Designing a minibinder against an acyl-CoA thioesterase

The target is an acyl-CoA thioesterase from a Chloroflexota bacterium, a kind of enzyme that hydrolyzes the thioester bond of acyl-CoA.

Target sequence: MTLNTIKVTFPVRYSECDPLGIAHHSSYVIWFEEARHEYMRRHPADYEQLAEEGVFMPLSELRVRYRAPARFGDIITIRSWMTEVKSRRATFYHQVQRSDTEEILAEGETVHICFDVKTMELRRIPPRVKGLLERYLQSTSPPAPLPKGEGRGS

The starting binder has 70 residues in three helices: QFSRYADEVYEELKELEKKFKKKGDPEAVKLAERGMKLLEKRSKDELTYVINYFKAEAVKQYLEYLEARQ

Structure prediction before any mutation:
């Protein structure tokens, strides 16, 4: 286990599931963002520094491999870490595990692009912000390759 | 599911637009309008729709930051 991994644990909610109690594919992006928001909650000075500069890191690319369904009532743990920080973007890797068994239900990759809200244009990550993001960079064991694409069934 | 989140952000941007109009800040008003425009264009591609949602939320967060400082 690395010190750079962010973990959040919560039950799969009814609103995140279809009538059969299986989580919708789109619920996973919300869960990945909840893990990223936990980072922001742990580092409020970092968030204020981004806002001061008018710089935000919205999601721009998403890749997910679904391995097994998450069901209403499952207790899941999202494990997230940063795998890449470049001049204009940063990449997180995520694993969704059933908390009691540690079974991996899904793995995902989110790419976040530096967005200047004042101009509505992409820009370079300010050096101070880049330094903050690099604290979460993990370079030890890369995860399994993710397939490119969308629209895969559950 | 996701459209509910987008509707909430849209309404919050609309309220922020009103507040900055009252304060006489045309740059903030213009920004709120651009954020709302991202949400009005419902994309057939769900990923593009999700991406636009997060951009609009970034605009909202920035306007809230400005409001809190004034």
């Amino acid at each position: 286990m690395t010190l750079n991994t962010i973990k959040v644990t919560f039950p799969v909610r009814y609103s995140e599931c279809d009538p059969l109690g299986i989580a919708h594919h789109s619920s996973y992006v919300i869960w990945f963002e909840e893990a990223r928001h936990e980072y922001m909650r742990r580092h409020p000075a970092d968030y204020e520094q981004l806002a001061e500069e008018g710089v935000f890191m919205p999601l721009s690319e998403l890749r997910v491999r679904y391995r097994a369904p998450a069901r209403f009532g499952d207790i899941i743990t999202i494990r997230s870490w940063m795998t890449e920080v470049k001049s204009r973007r940063a990449t997180f890797y995520h694993q969704v595990q059933r908390s009691d068994t540690e079974e991996i239900l899904a793995e995902g990759e989110t790419v976040h692009i530096c967005f200047d809200v004042k101009t509505m244009e992409l820009r370079r990550i300010p050096p101070r912000v880049k330094g903050l993001l690099e604290r979460y960079l993990q370079s030890t064991s890369p995860p399994a390759p993710l397939p490119k694409g969308e629209g895969r069934g559950s | 599911q996701f459209s509910r989140y987008a509707d909430e952000v849209y309404e919050e941007l609309k309220e922020l637009e009103k507040k900055f109009k009252k304060k006489g800040d045309p740059e903030a008003v213009k920004l709120a309008e651009r954020g709302m425009k991202l949400l009005e264009k419902r994309s057939k591609d769900e990923l593009t729709y999700v991406i636009n949602y997060f951009k609009a939320e970034a605009v909202k967060q920035y306007l809230e930051y400005l409001e809190a400082r004034q």

The target's site combines helical residues, including Val29, Ile30, Glu33, His37, Tyr47 and Ala51, with largely hydrophobic loops bearing Phe56, Pro58, Leu59, Phe115, Val117 and Met120. The binder's third helix supplies most of the contact, from Phe54 to Tyr65. Its first helix covers target Ile30, and its second reaches target Val117 and Met120.

All structures and effects of sequence changes described here are computed predictions, not measurements. Each design is made from the best so far, called the template, and compared with it.

What happens on swapping binder leucine 31 to isoleucine, valine 50 to isoleucine and isoleucine 51 to arginine?

Result: Predicted binding is much weaker. In the template, Leu31 on the second helix rests against target Val117, while Val50 and Ile51 on the third only graze target Val29, Leu59 and Ser60. The variant cannot be placed reliably on the target, so no single swap can be blamed. The template stays.

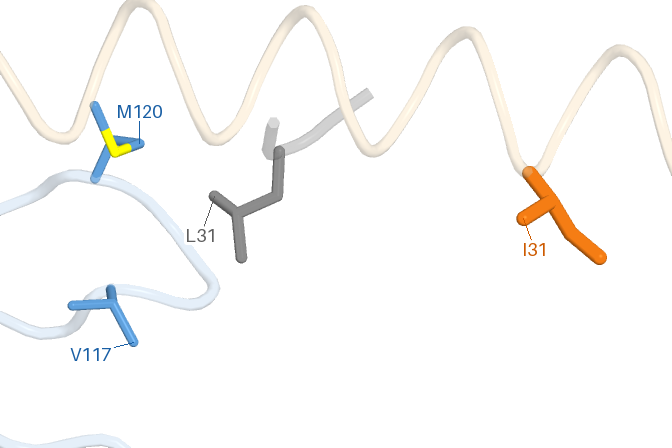
Leucine 31 to isoleucine near target Val117 and Met120, with the variant laid onto the earlier pose, the old side chain gray, the new one orange and target residues blue. Throughout, dashed lines are the polar contacts of just the one model drawn; some don't hold up in repeat predictions, and the text doesn't count them.

What does binder tyrosine 65 to isoleucine do?

Result: This swap is predicted to be very damaging and is dropped. Tyr65, late in the third helix, lies against target Ala51 and Glu52; isoleucine meets Tyr47 and Ala51 instead. Binder Arg69 gains a salt bridge with target Glu52, but binder Leu38, Phe54 and Gln61 lose target Met120, Pro58 and Phe56, respectively. The broad ring probably seats the helix better than a short, branched side chain.

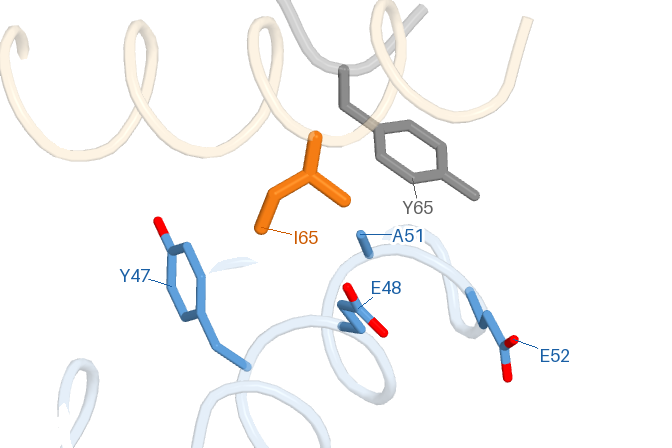
Tyrosine 65 to isoleucine, with target Tyr47, Glu48, Ala51 and Glu52.

How does the binder fare with leucine 31 to glutamine, leucine 38 to lysine and phenylalanine 54 to tryptophan?

Result: Predicted binding falls sharply, and the template stands. The two leucines cover target Val117 and Met120, and Phe54 nestles among target Val29, Glu33, Pro58 and Leu59. No dependable arrangement emerges for the variant. Making two greasy contacts polar could hurt, as could crowding in a larger ring, but these effects cannot be separated.

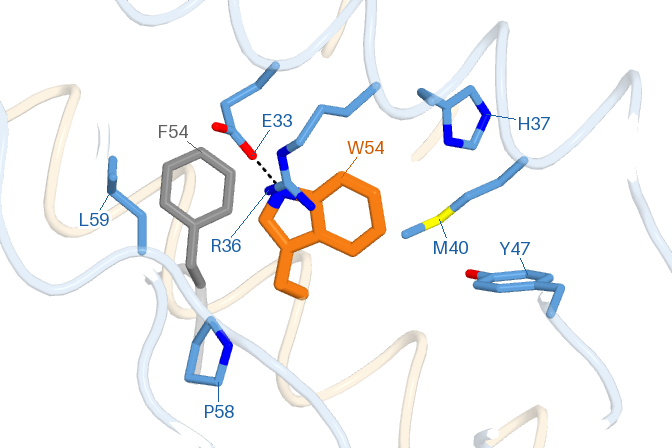
Phenylalanine 54 to tryptophan, with target residues including Glu33, His37, Pro58 and Leu59.

What about binder phenylalanine 2 to leucine, isoleucine 51 to valine and glutamine 61 to serine?

Result: The trio is predicted to be highly damaging and is discarded. In the template, Phe2 covers target Ile30, Ile51 skims target Leu59 and Ser60, and Gln61 leans on target Phe56. All three side chains shrink, which may leave too little surface buried, though the variant's position is too uncertain to tell.

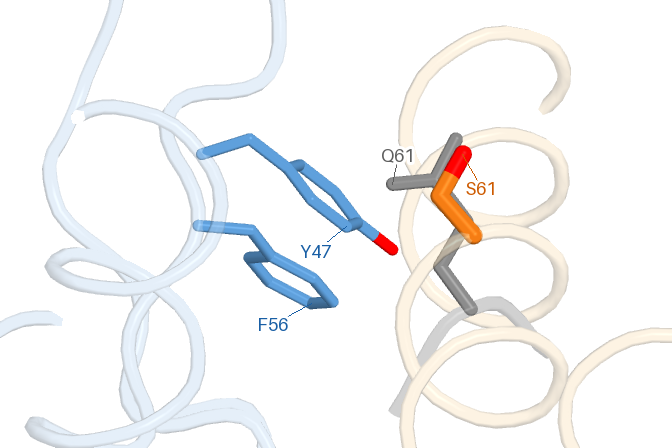
Glutamine 61 to serine, with target Tyr47 and Phe56.

What is the effect of binder lysine 55 to valine?

Result: Predicted binding is weaker, so lysine stays. From the middle of the third helix, Lys55 reaches target Phe115, whereas valine meets Pro58 instead. The binder's first helix gains hydrogen bonds to target Ser15 and Glu16, but binder Leu38, Phe54 and Gln61 again lose target Met120, Pro58 and Phe56. Valine may be too short for this spot, and it also suits helices less well.

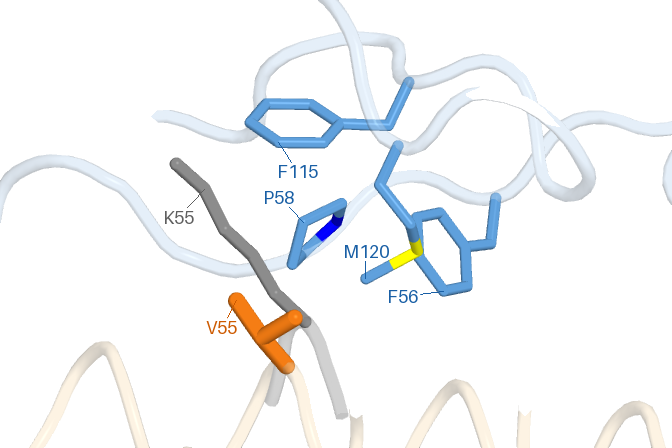
Lysine 55 to valine, with target Phe56, Pro58, Phe115 and Met120.

What follows from binder glutamate 11 to lysine with arginine 34 to lysine?

Result: Predicted binding is stronger, and this design becomes the template. Position 11, on the first helix, has no lasting contact with the target before or after. Lys34, on the second, rests on target Met120 as arginine did. The contacts do not explain the gain, and neither swap can take sole credit.

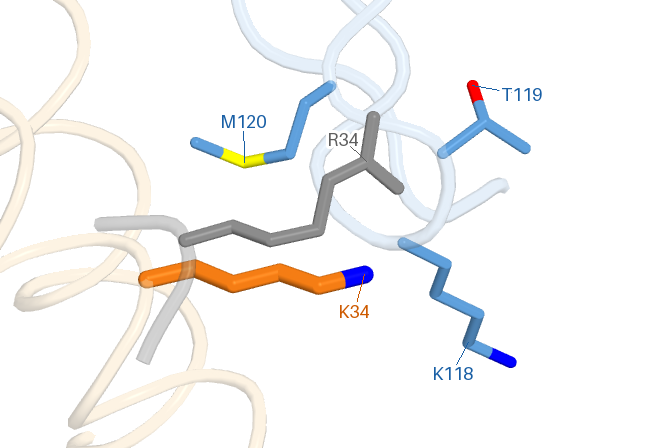
Arginine 34 to lysine, with target Lys118, Thr119 and Met120.

How do binder valine 50 to isoleucine, glutamate 57 to histidine and glutamine 61 to histidine play out?

Result: Together they are predicted to be damaging, and none is kept. Ile50 gains a hold on target Val29, and His57 removes a like-charge pairing with target Glu33; both look helpful. In this template, however, Gln61 hydrogen bonds to target His37 and has a backbone hydrogen bond with target Tyr47. His61 still contacts target Tyr47 and Phe56 but loses the His37 bond, which may be part of the cost.

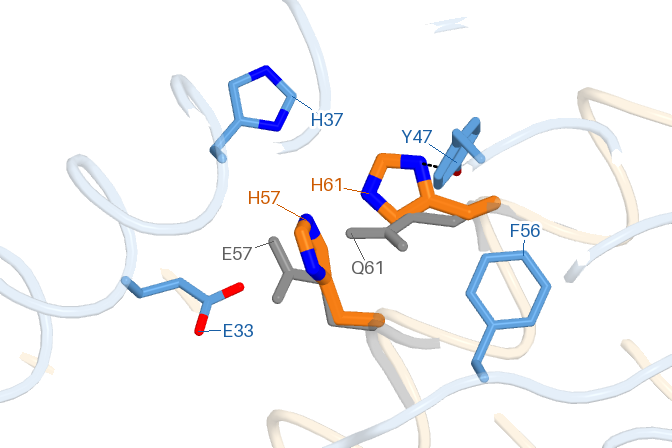
Glutamine 61 to histidine and glutamate 57 to histidine, with target Glu33, His37, Tyr47 and Phe56.

What does binder lysine 55 to arginine do?

Result: The swap is predicted to be advantageous and enters the template. Arginine keeps lysine's contact with target Phe115 and adds Pro58. Its long stem and flat, charged tip can lie along rings, which probably lets it span both target residues while remaining comfortable in water.

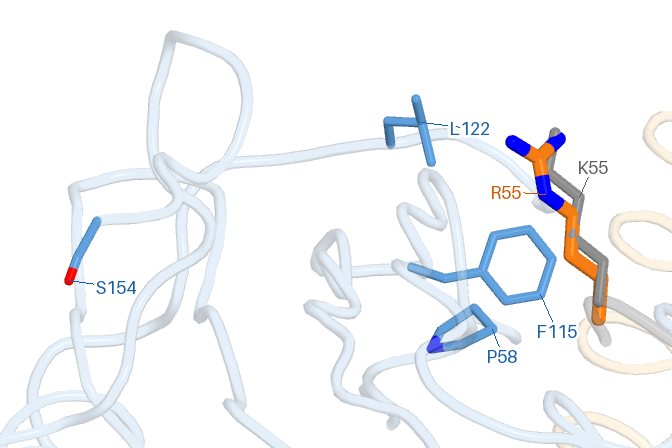
Lysine 55 to arginine, with target Pro58, Phe115, Leu122 and Ser154.

What happens with binder isoleucine 51 to arginine and arginine 55 to phenylalanine?

Result: Predicted binding is far weaker, and the template is unchanged. Arg51 settles against target Ser60, which isoleucine only brushed. Phe55 adds target Phe56 and Met120 to Pro58 and Phe115. Yet binder Leu31, Leu38 and Phe54 lose target Lys118, Met120 and Pro58, respectively, suggesting that the new ring gains its contacts at its neighbors' expense.

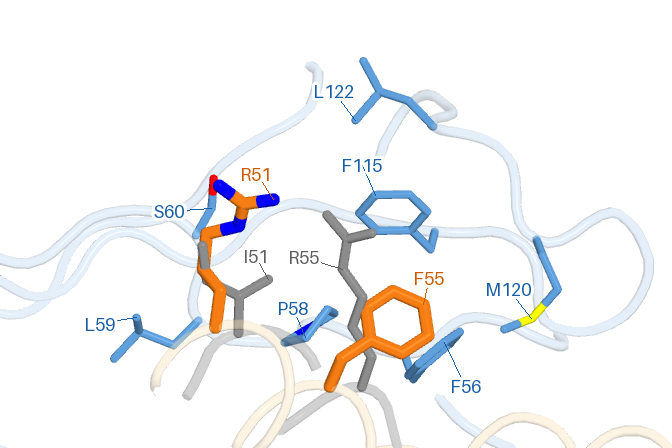
Arginine 55 to phenylalanine and isoleucine 51 to arginine, with target residues including Phe56, Pro58, Ser60, Phe115 and Met120.

And with binder valine 9 to isoleucine, arginine 55 to phenylalanine and glutamine 61 to histidine?

Result: This set is predicted to be very damaging and is left behind. Position 9, on the first helix, stays clear of the target. Phe55 takes up the same contacts as before, and binder Leu31, Leu38 and Phe54 suffer the same losses. His61 only grazes target His37, giving up glutamine's links to target Tyr47 and Phe56.

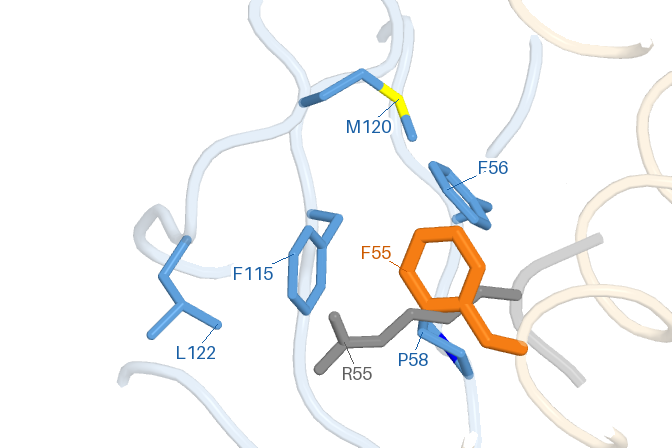
Arginine 55 to phenylalanine, with target Phe56, Pro58, Phe115, Met120 and Leu122.

What comes of binder glutamine 1 to glycine?

Result: The swap is predicted to be tolerated, with about no change, so the template keeps glutamine. At the binder's tip, Gln1 only brushes target Ser15 and His24, and glycine makes no lasting contact. This side chain seems to contribute little.

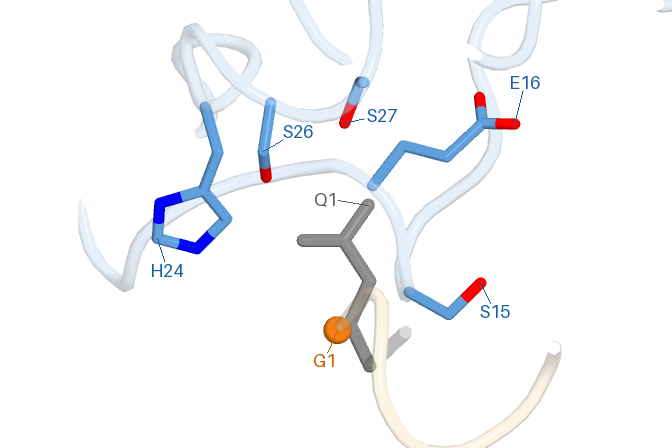
Glutamine 1 to glycine, with target Ser15, Glu16, His24, Ser26 and Ser27.

How does the binder respond to phenylalanine 2 to leucine, leucine 47 to glutamate and glutamate 57 to arginine?

Result: Predicted binding drops steeply, and the template holds. Leu2 still covers target Ile30. Position 47, early in the third helix, goes from no contact to a faint one with target Leu62. Arg57 skims target Glu34 and His37, where glutamate skimmed His37. Elsewhere, binder Leu38 and Phe54 lose target Met120 and Pro58, so the binder seems to shift, though which swap moves it is unclear.

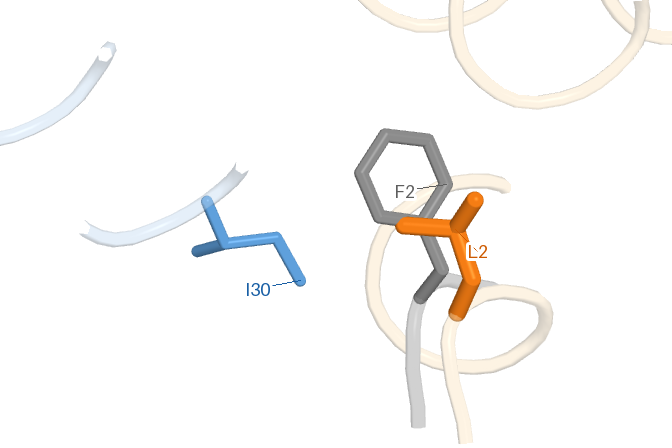
Phenylalanine 2 to leucine, with target Ile30.

What about binder leucine 47 to glutamate, isoleucine 51 to arginine and arginine 69 to lysine?

Result: Predicted binding is stronger, and all three swaps join the template. Glu47 makes no steady contact with the target, and Lys69, at the helix end, lightly touches target Glu48. Arg51 lies against target Ser60, and binder Val59 gains target Val117. Polar residues may suit these edge positions, and Glu47 could pair with Arg51 one turn along, but no swap is isolated. Both appeared in designs that fared badly, so their companions evidently matter.

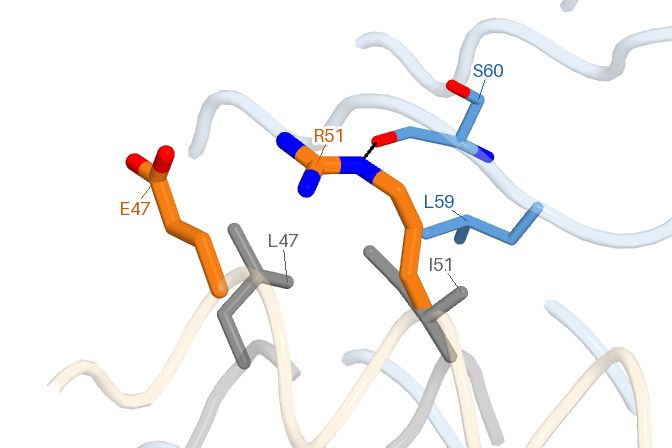
Isoleucine 51 to arginine and leucine 47 to glutamate, with target Leu59 and Ser60.

What is the effect of binder arginine 55 to phenylalanine, glutamate 57 to arginine and glutamine 61 to histidine?

Result: The combination is predicted to be severely damaging and is not kept. Arg57 turns the like-charge pairing with target Glu33 into a salt bridge. His61 hydrogen bonds to target His37 in place of glutamine's contacts with Tyr47 and Phe56. Phe55 again spreads onto target Phe56 and Met120, while binder Leu38, Arg51 and Phe54 lose target Met120, Ser60 and Pro58. The new polar bonds apparently cannot offset those losses.

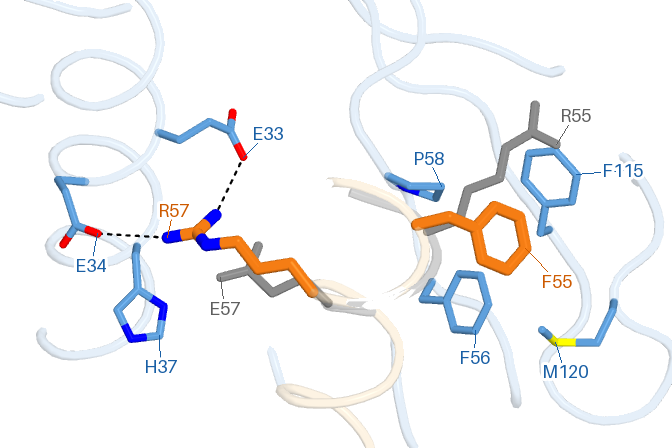
Arginine 55 to phenylalanine and glutamate 57 to arginine, with target residues including Glu33, His37, Pro58, Phe115 and Met120.

How do binder valine 50 to isoleucine, arginine 55 to phenylalanine and glutamine 61 to histidine fare?

Result: Predicted binding is much weaker, leaving the template as it is. Ile50 lacks even valine's slight touch on target Leu59. His61 keeps the backbone hydrogen bond with target Tyr47 but trades Phe56 for His37. Phe55 sits as before, and binder Leu38, Phe54 and Val59 lose target Met120, Pro58 and Val117.

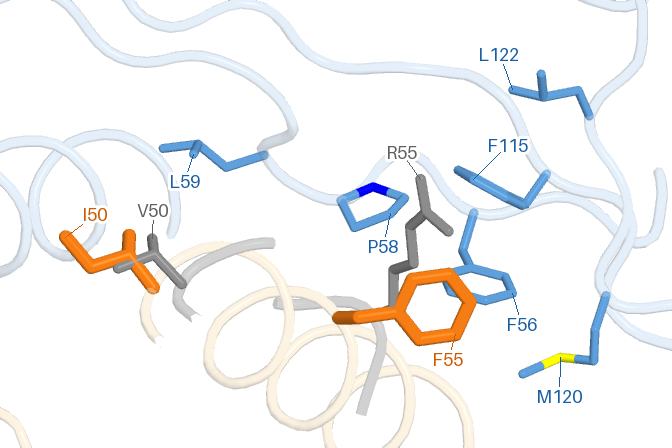
Arginine 55 to phenylalanine and valine 50 to isoleucine, with target residues including Phe56, Pro58, Leu59, Phe115 and Met120.

What happens with binder glutamine 1 to glycine and arginine 55 to phenylalanine?

Result: The pair is predicted to be very damaging and is dropped. Gly1, like glutamine, only skims the target near Ser26. Phe55 again contacts target Phe56, Pro58, Phe115 and Met120, and binder Leu38, Phe54 and Val59 lose the same partners. Since glycine alone was tolerated in an earlier template, phenylalanine is the likely cause, perhaps because its rigid ring disturbs the surrounding fit.

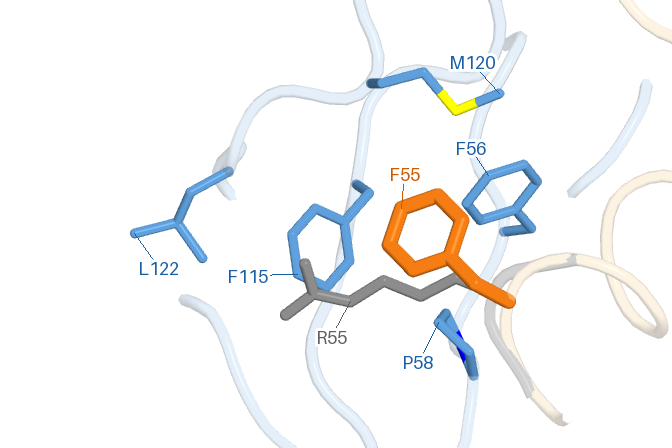
Arginine 55 to phenylalanine, with target Phe56, Pro58, Phe115, Met120 and Leu122.

The best design overall carries glutamate 11 to lysine, arginine 34 to lysine, leucine 47 to glutamate, isoleucine 51 to arginine, lysine 55 to arginine and arginine 69 to lysine. Its predicted binding is much stronger than the starting binder's, and its interface is modelled with confidence.

Its sequence: QFSRYADEVYKELKELEKKFKKKGDPEAVKLAEKGMKLLEKRSKDEETYVRNYFRAEAVKQYLEYLEAKQ

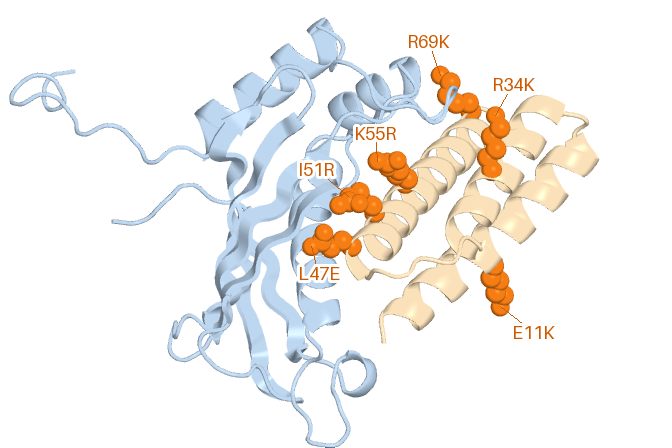
The whole final complex, with the target pale blue, the binder pale orange and side chains that differ from the start as orange spheres.

What does this target want from a binder?

The predictions favor a third helix with aromatic anchors: Phe54 among target Val29, Glu33, Pro58 and Leu59, Tyr62 against target Gly54, Phe56, Val117 and Lys118, and Tyr65 on target Ala51. Between them, small hydrophobic Ala58 and Val59 meet target Phe56, Val117 and Met120, and polar Gln61 links target Tyr47 and Phe56. On the flanks, binder Phe2 and Tyr5 cover target Ile30, while binder Lys34 and Leu38 cover target Met120. Of these binder positions, only 65 was swapped alone.

At binder position 55, the predictions favor a long, flexible, positively charged side chain, with arginine ahead of lysine. They also favor, as groups, lysines at 11 and 34, and Glu47 with Arg51 and Lys69.

They disfavor valine or phenylalanine at binder position 55, isoleucine at 65, and every combination tried that replaces Gln61. Above all, they argue against gaining contacts at the cost of binder Phe54 on target Pro58 and binder Leu38 on target Met120, two contacts that repeatedly vanish together when predicted binding weakens.